Interviewer: An arginine on a helix marks this site on the target, an alphaproteobacterial TIGR01244 family phosphatase. The target sequence is MSTPVRITDRLSVSTQPSLGEIGSLPKAGFTTLINNRPDGEDAAQPGTAAEAKAAEAAGLAYRHIPVTGPTITADAIHAFGTAIETAPGPVLAHCKGGTRSLTLYVLHEVLSGRMTPEEVVPFGERHGFDLRGALVWLARHAG

The 80-residue minibinder starts as SRAFRRAQLKALIYLLAFVAYAKRGFDVQELKRELREALRRFVHEYHHEKRHHPMSEAAKREAEDLIRKAREALAKVPDN

Predicted structure:
């Protein structure tokens, strides 16, 4: 797992954690793990059932909101934003590389009116992410 | 109107996506086609809005700037 990248006071994003790394997340101050990765992407990935079990054993709240770039829906964006807003404390969100998790965040911010489309790519660059895919999503779903 | 604002937003977002990908040297032909279509719809809605609703000079300038920037961006990337 990459070192979590802090996005807000309530949200960090990372690459795929191991099951052991999930068990250590409460020591890092996280209360909630969101998995944005569909099962079956890579043979070595733990999968949501194993992640949920490791999170539960560690006392973490766990949510599975799987997306790919082409499959992001407005419902997934809303569920992601709501999960962060209602979490009891800091949230770690992950996919394979962290980009899809951050894409869901910025899409939620744009749809909520807190971020303009022009801010999206510079925001990603400041955090080390390529968010051009978020612009494509907005272009296809704008209006 | 809602149709004007929706078309303006869509044209802006396709322009941002097209420019972001064109700067990286990627094949942008699908985004170019999508931007052209969004621009066509926006130009139509802009002329309709001007005829049928009061528009501030600032709103007219913003619309015309978007049209100009989109046309300039499309011209920089040749068709395949």
């Amino acid at each position: 797992m990459s070192t979590p990248v802090r996005i807000t006071d309530r949200l960090s994003v990372s690459t795929q954690p191991s099951l052991g790394e999930i068990g250590s997340l409460p020591k890092a101050g996280f209360t909630t793990l969101i998995n944005n990765r569909p099962d079956g992407e890579d043979a070595a990935q733990p999968g949501t059932a194993a992640e949920a079990k490791a999170a539960e054993a560690a006392g973490l709240a766990y949510r599975h909101i799987p997306v790919t770039g082409p499959t992001i829906t407005a419902d997934a964006i809303h569920a992601f934003g709501t999960a962060i807003e209602t979490a009891p404390g800091p949230v770690l969100a992950h996919c394979k590389g962290g980009t899809r998790s951050l894409t869901l965040y910025v899409l939620h911010e744009v749809l909520s009116g807190r971020m303009t489309p022009e801010e999206v790519v510079p925001f990603g660059e400041r955090h080390g992410f390529d968010l051009r895919g978020a612009l494509v999503w907005l272009a296809r779903h704008a209006g | 109107s809602r149709a004007f604002r929706r078309a303006q937003l869509k044209a802006l977002i396709y322009l941002l996506a097209f420019v972001a990908y064109a700067k990286r040297g990627f094949d942008v032909q699908e985004l170019k086609r999508e931007l052209r279509e969004a621009l066509r719809r926006f130009v139509h809605e802009y002329h309709h809005e001007k005829r049928h609703h009061p528009m501030s000079e600032a709103a007219k300038r913003e619309a015309e700037d978007l049209i100009r920037k989109a046309r300039e961006a499309l011209a920089k990337v040749p068709d395949n």

How does it sit?

Designer: Its first helix lies across the target's Arg132, Leu135, Ala139 and Pro117. Every structure and outcome here is computed; none of these binders has been made or tested.

Interviewer: In the first trial, does the binder with L12Q+L31A outperform the starting design?

Designer: No, it is predicted to underperform badly. Leu12 only grazes the target's Glu118, and Leu31, on the second helix, has no steady contact, yet the variant has no reliable docked position. Either leucine may support the fold.

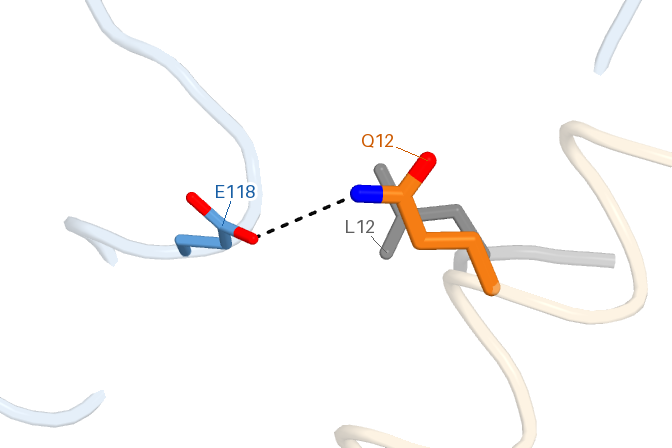
L12Q near the target's Glu118, with the old side chain gray, the new one orange and target residues blue. These views use one predicted model apiece and draw its polar contacts as dashes; the text goes by what most predictions agree on, which may be fewer bonds.

Interviewer: Give me a call on A22G+R41Q: keep, cut or indifferent?

Designer: Cut; predicted binding worsens. Neither position steadily touches the target, before or after. Elsewhere the binder gains hydrogen bonds to Arg132 and Gly133 but loses packing on Leu135 and Arg132. Glycine may loosen the first helix, though either mutation could be responsible.

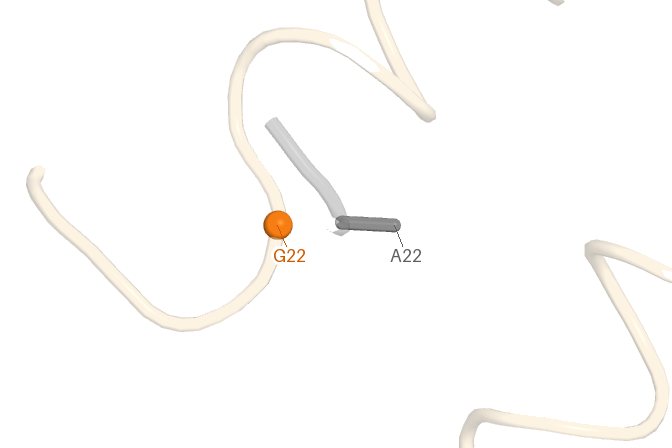
A22G, with no target residue close enough to draw.

Interviewer: Does L9A+Y14I improve affinity?

Designer: No, predicted affinity drops sharply. On the first helix, Leu9 brushes the target's Pro117 and Tyr14 rests on its Ala139. Both side chains shrink, plausibly costing packing, and the complex becomes uncertain.

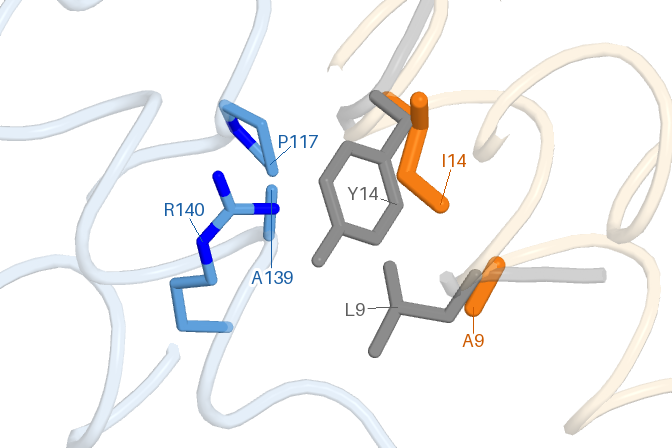
L9A+Y14I near the target's Pro117, Ala139 and Arg140.

Interviewer: Suppose L31H is introduced. What happens to binding?

Designer: It is expected to weaken greatly, with no convincing binding mode. Leu31 has no lasting target contact to lose, so I suspect polar, flat histidine disturbs how the binder's helices fit together.

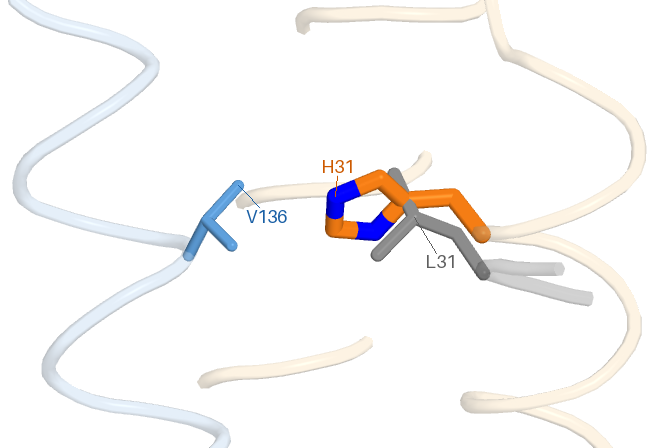
L31H near the target's Val136.

Interviewer: Is the A17V variant a weaker or stronger partner?

Designer: Much weaker, in the prediction. The binder's Ala17 sits against the target's Leu135, and with valine no clear arrangement emerges. A branched side chain probably needs more room than this spot offers.

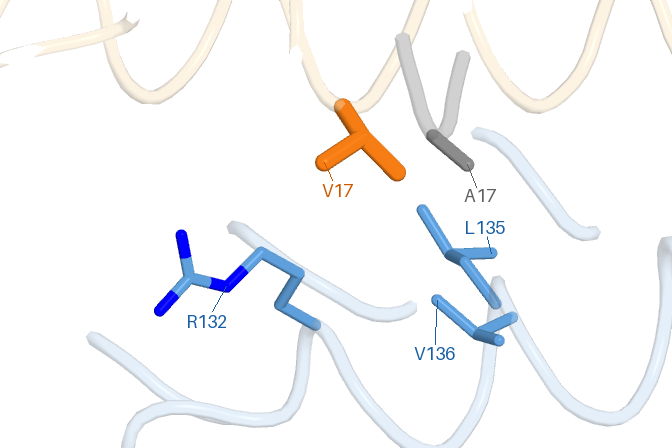
A17V near the target's Arg132, Leu135 and Val136.

Interviewer: E34Q: keep or toss?

Designer: Toss; modelled binding worsens greatly, and the binder's placement becomes unreliable. Glu34, on the second helix, has no steady target contact, so contacts don't explain it. Its negative charge may help near the target's Arg140.

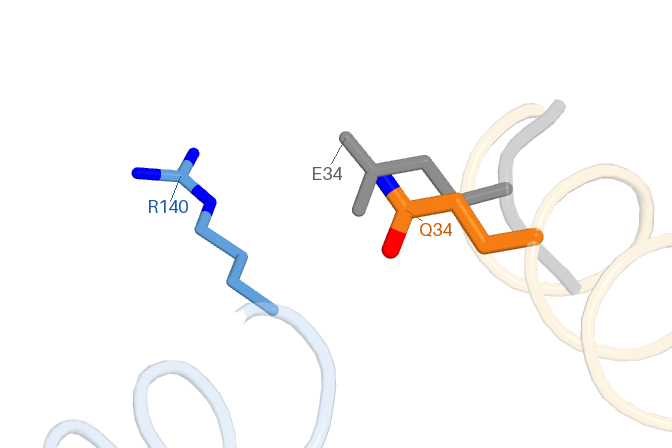
E34Q near the target's Arg140.

Interviewer: Does R6W outperform the best design so far?

Designer: No, it is predicted to fall far short. Arg6, early in the first helix, lies against the target's Gly143, and the variant has no dependable fit. A rigid tryptophan may suit this edge less than a flexible, charged chain.

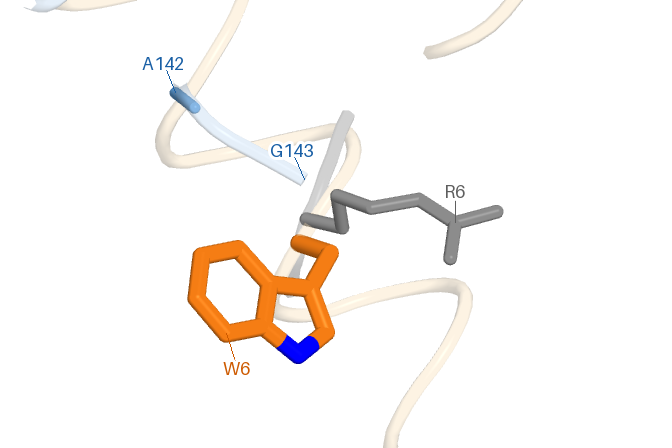
R6W near the target's Ala142 and Gly143.

Interviewer: What's your call on Y21F+R36K?

Designer: Cut; computed binding worsens. Phe21 covers the target's Arg132 and Val136 as Tyr21 does, and position 36 stays out of contact. However, the binder's Leu16 loses Leu135 and its Phe26 loses Arg132. The tyrosine hydroxyl might matter, but this pair doesn't isolate it.

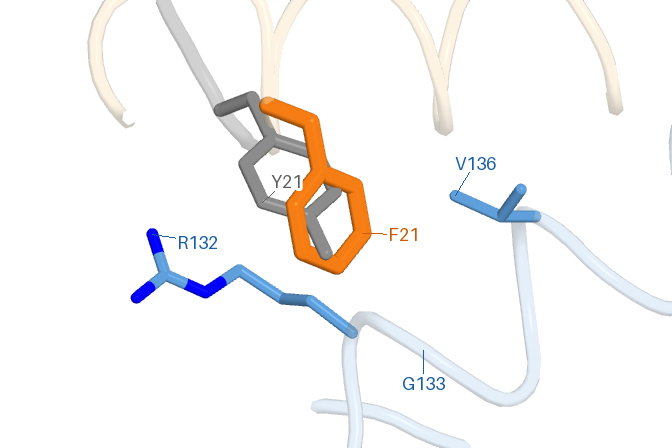
Y21F near the target's Arg132, Gly133 and Val136.

Interviewer: Does A20E raise affinity?

Designer: Yes, predicted affinity improves, making this the best design so far. Ala20, on the first helix, touches only the target's Arg132. Glu20 also reaches Val121, and the binder's Tyr14 picks up Arg140. The longer chain seems to fill spare room. Its charge may suit Arg132, although no salt bridge appears.

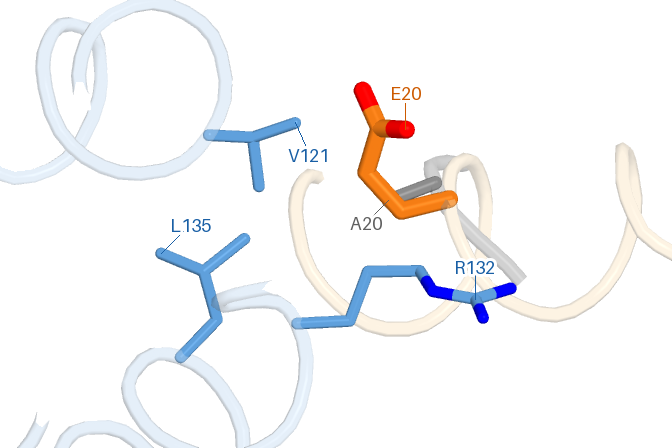
A20E near the target's Val121, Arg132 and Leu135.

Interviewer: With Glu20 carried forward, what would I13F do?

Designer: It would probably weaken binding greatly. The binder's Ile13 nestles among the target's Pro117, Leu138 and Ala139. Phenylalanine keeps all three and adds Ala142, so the contacts don't explain the drop. The ring may fit this hydrophobic patch awkwardly.

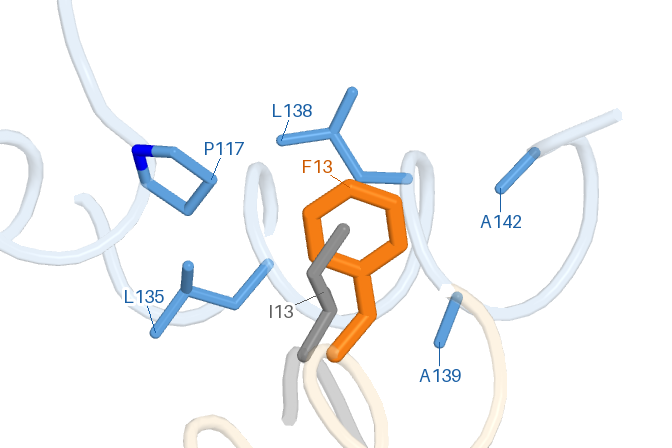
I13F near the target's Pro117, Leu135, Leu138, Ala139 and Ala142.

Interviewer: Does K10L+L12N make a weaker or stronger partner?

Designer: Far weaker, the prediction suggests, with no settled complex. Lys10 now hydrogen-bonds to the backbone of the target's Ala142, which a leucine side chain cannot do. Asparagine also removes Leu12's hydrophobic surface beside Glu118. Either loss could matter.

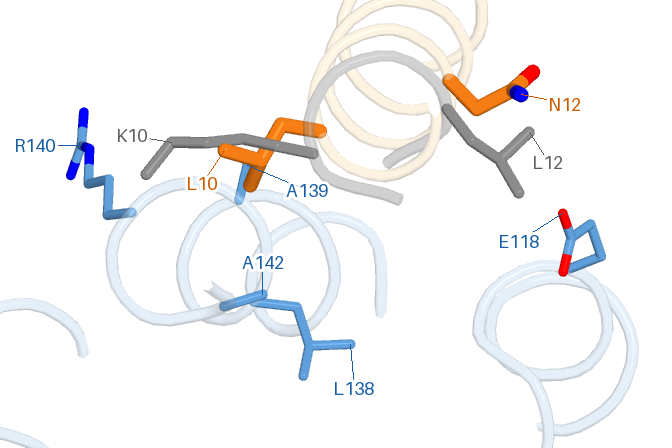
K10L+L12N near the target's Glu118, Leu138, Ala139, Arg140 and Ala142.

Interviewer: K10Q alone: keep or toss?

Designer: Either; predicted binding is about the same, so Lys10 stays. Glutamine trades the hydrogen bond to the target's Ala142 backbone for one to Ala139's, while resting against Ala142. A hydrogen-bond donor seems sufficient here, even without charge.

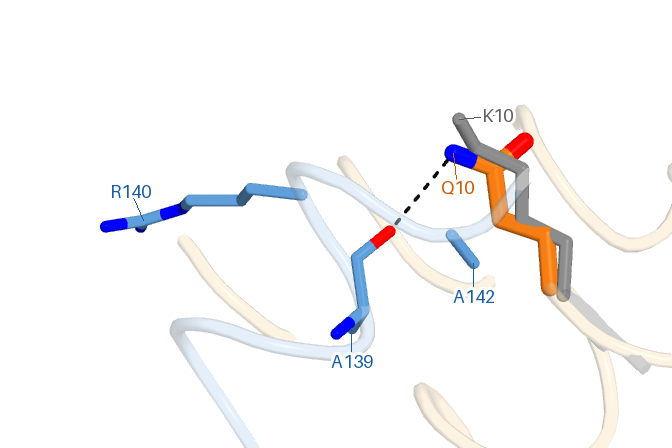
K10Q near the target's Ala139, Arg140 and Ala142.

Interviewer: Does L31I outperform the best design so far?

Designer: No, it underperforms heavily in the prediction. In the Glu20 design, Leu31 touches the target's Val136; with isoleucine, the docking is uncertain. Both are hydrophobic and equal in size, so leucine's particular shape appears to matter.

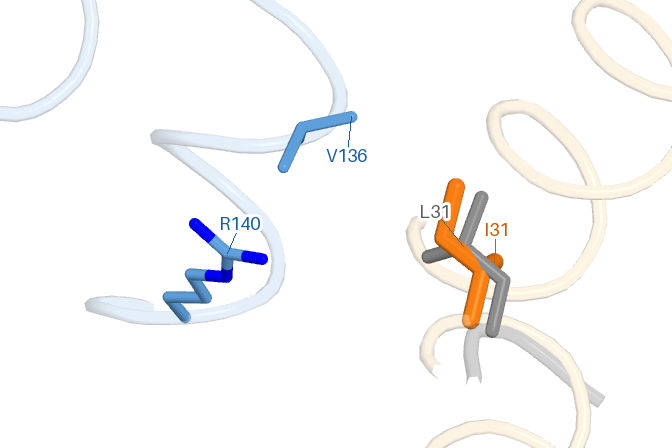
L31I near the target's Val136 and Arg140.

Interviewer: And your call on L16Y?

Designer: Cut; modelled binding is far worse. Leu16, midway along the first helix, fits against the target's Pro117, Glu118 and Leu135. Tyrosine leaves no credible bound arrangement, perhaps because a rigid ring with a polar tip fits poorly there.

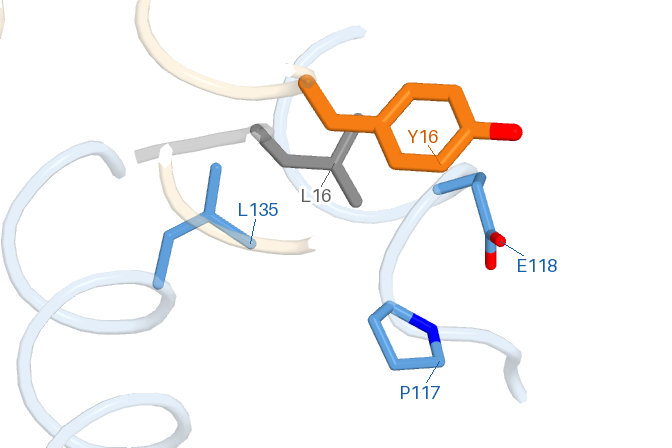
L16Y near the target's Pro117, Glu118 and Leu135.

Interviewer: Does L12F improve affinity?

Designer: Yes, predicted affinity improves, and this becomes the best design so far. Where Leu12 skims the target's Glu118, Phe12 packs against it, and the binder's Lys10 gains packing on Ala142. The broader ring probably closes a gap at the rim.

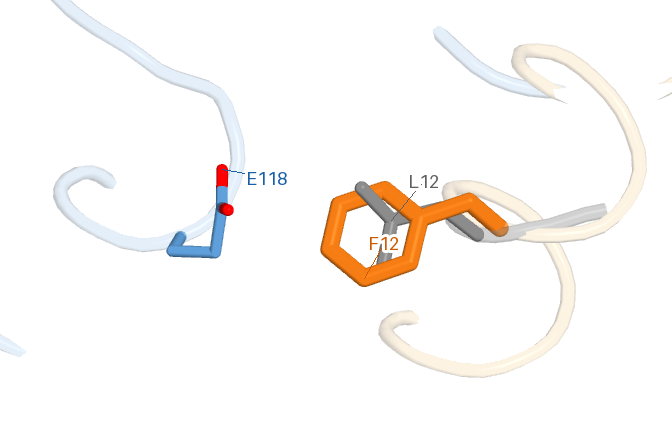
L12F near the target's Glu118.

Interviewer: Suppose Y14I+L16H goes into that design. What happens?

Designer: Binding is expected to weaken greatly. Tyr14 now lies over the target's Ala139 and Arg140, and Leu16 over Pro117 and Glu118. The variant has no trustworthy placement. Losing the tyrosine ring or putting polar histidine beside the proline could each explain it.

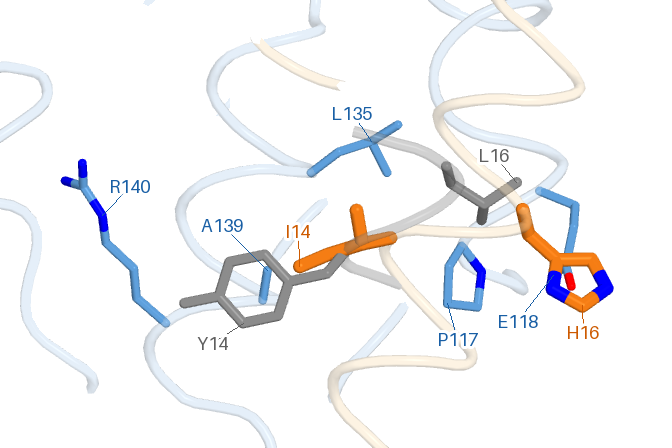
Y14I+L16H near the target's Pro117, Glu118, Leu135, Ala139 and Arg140.

Interviewer: Is F26D+E30Q a weaker or stronger partner?

Designer: Much stronger, by prediction, so both mutations stay. In the binder's loop, Phe26 leans on the target's Arg132, whereas Asp26 forms a salt bridge with it. On the second helix, Gln30 gives up Glu30's salt bridge and hardly reaches Arg140.

Elsewhere, the binder's Leu9 gains Ala142 and Tyr21 hydrogen-bonds to Gly133's backbone, while Ala17 loses Val136 and Glu20 sits near the like-charged Glu125. The new salt bridge is an appealing explanation, but neither mutation is tried alone.

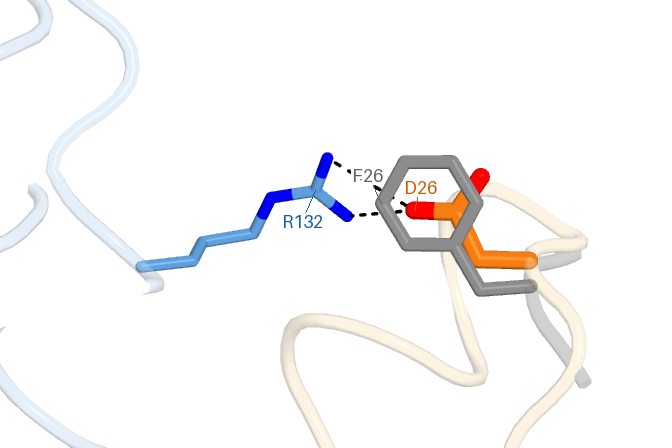
F26D near the target's Arg132.

Interviewer: Which design is best overall?

Designer: The one carrying L12F+A20E+F26D+E30Q. It is predicted to bind far better than the start, with a confidently modelled interface. Its sequence is SRAFRRAQLKAFIYLLAFVEYAKRGDDVQQLKRELREALRRFVHEYHHEKRHHPMSEAAKREAEDLIRKAREALAKVPDN

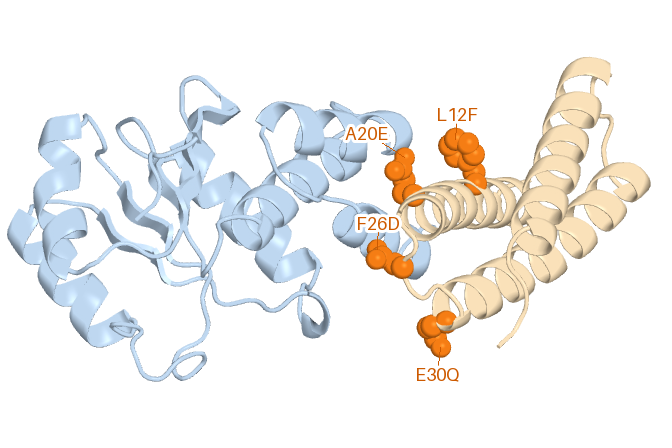
The final complex, with the target pale blue, the binder pale orange and side chains that differ from the start as orange spheres.

Interviewer: What does this target want from a binder?

Designer: The predictions favor a closely fitting hydrophobic center: the binder's Ile13 and Leu16 around the target's Pro117, a small Ala17 against Leu135, and Leu31 against Val136. Aromatic rings suit the flanks, with Phe12 on Glu118, Tyr14 over Ala139 and Arg140, and Tyr21 over Arg132 and Val136.

They also favor acidic residues near the target's arginines: Glu20 and Asp26 by Arg132, and Glu34, which forms a salt bridge with Arg140 in the final design. The binder's Arg24 pairs with the target's Glu125 and Asp130, and position 10 suits a donor that reaches the target's backbone.

The changes to avoid are rings at binder positions 13 and 16, valine at 17, tryptophan at 6, neutralizing Glu34 and replacing Leu31. Even a conservative swap, or one that adds a contact, can sharply weaken predicted binding.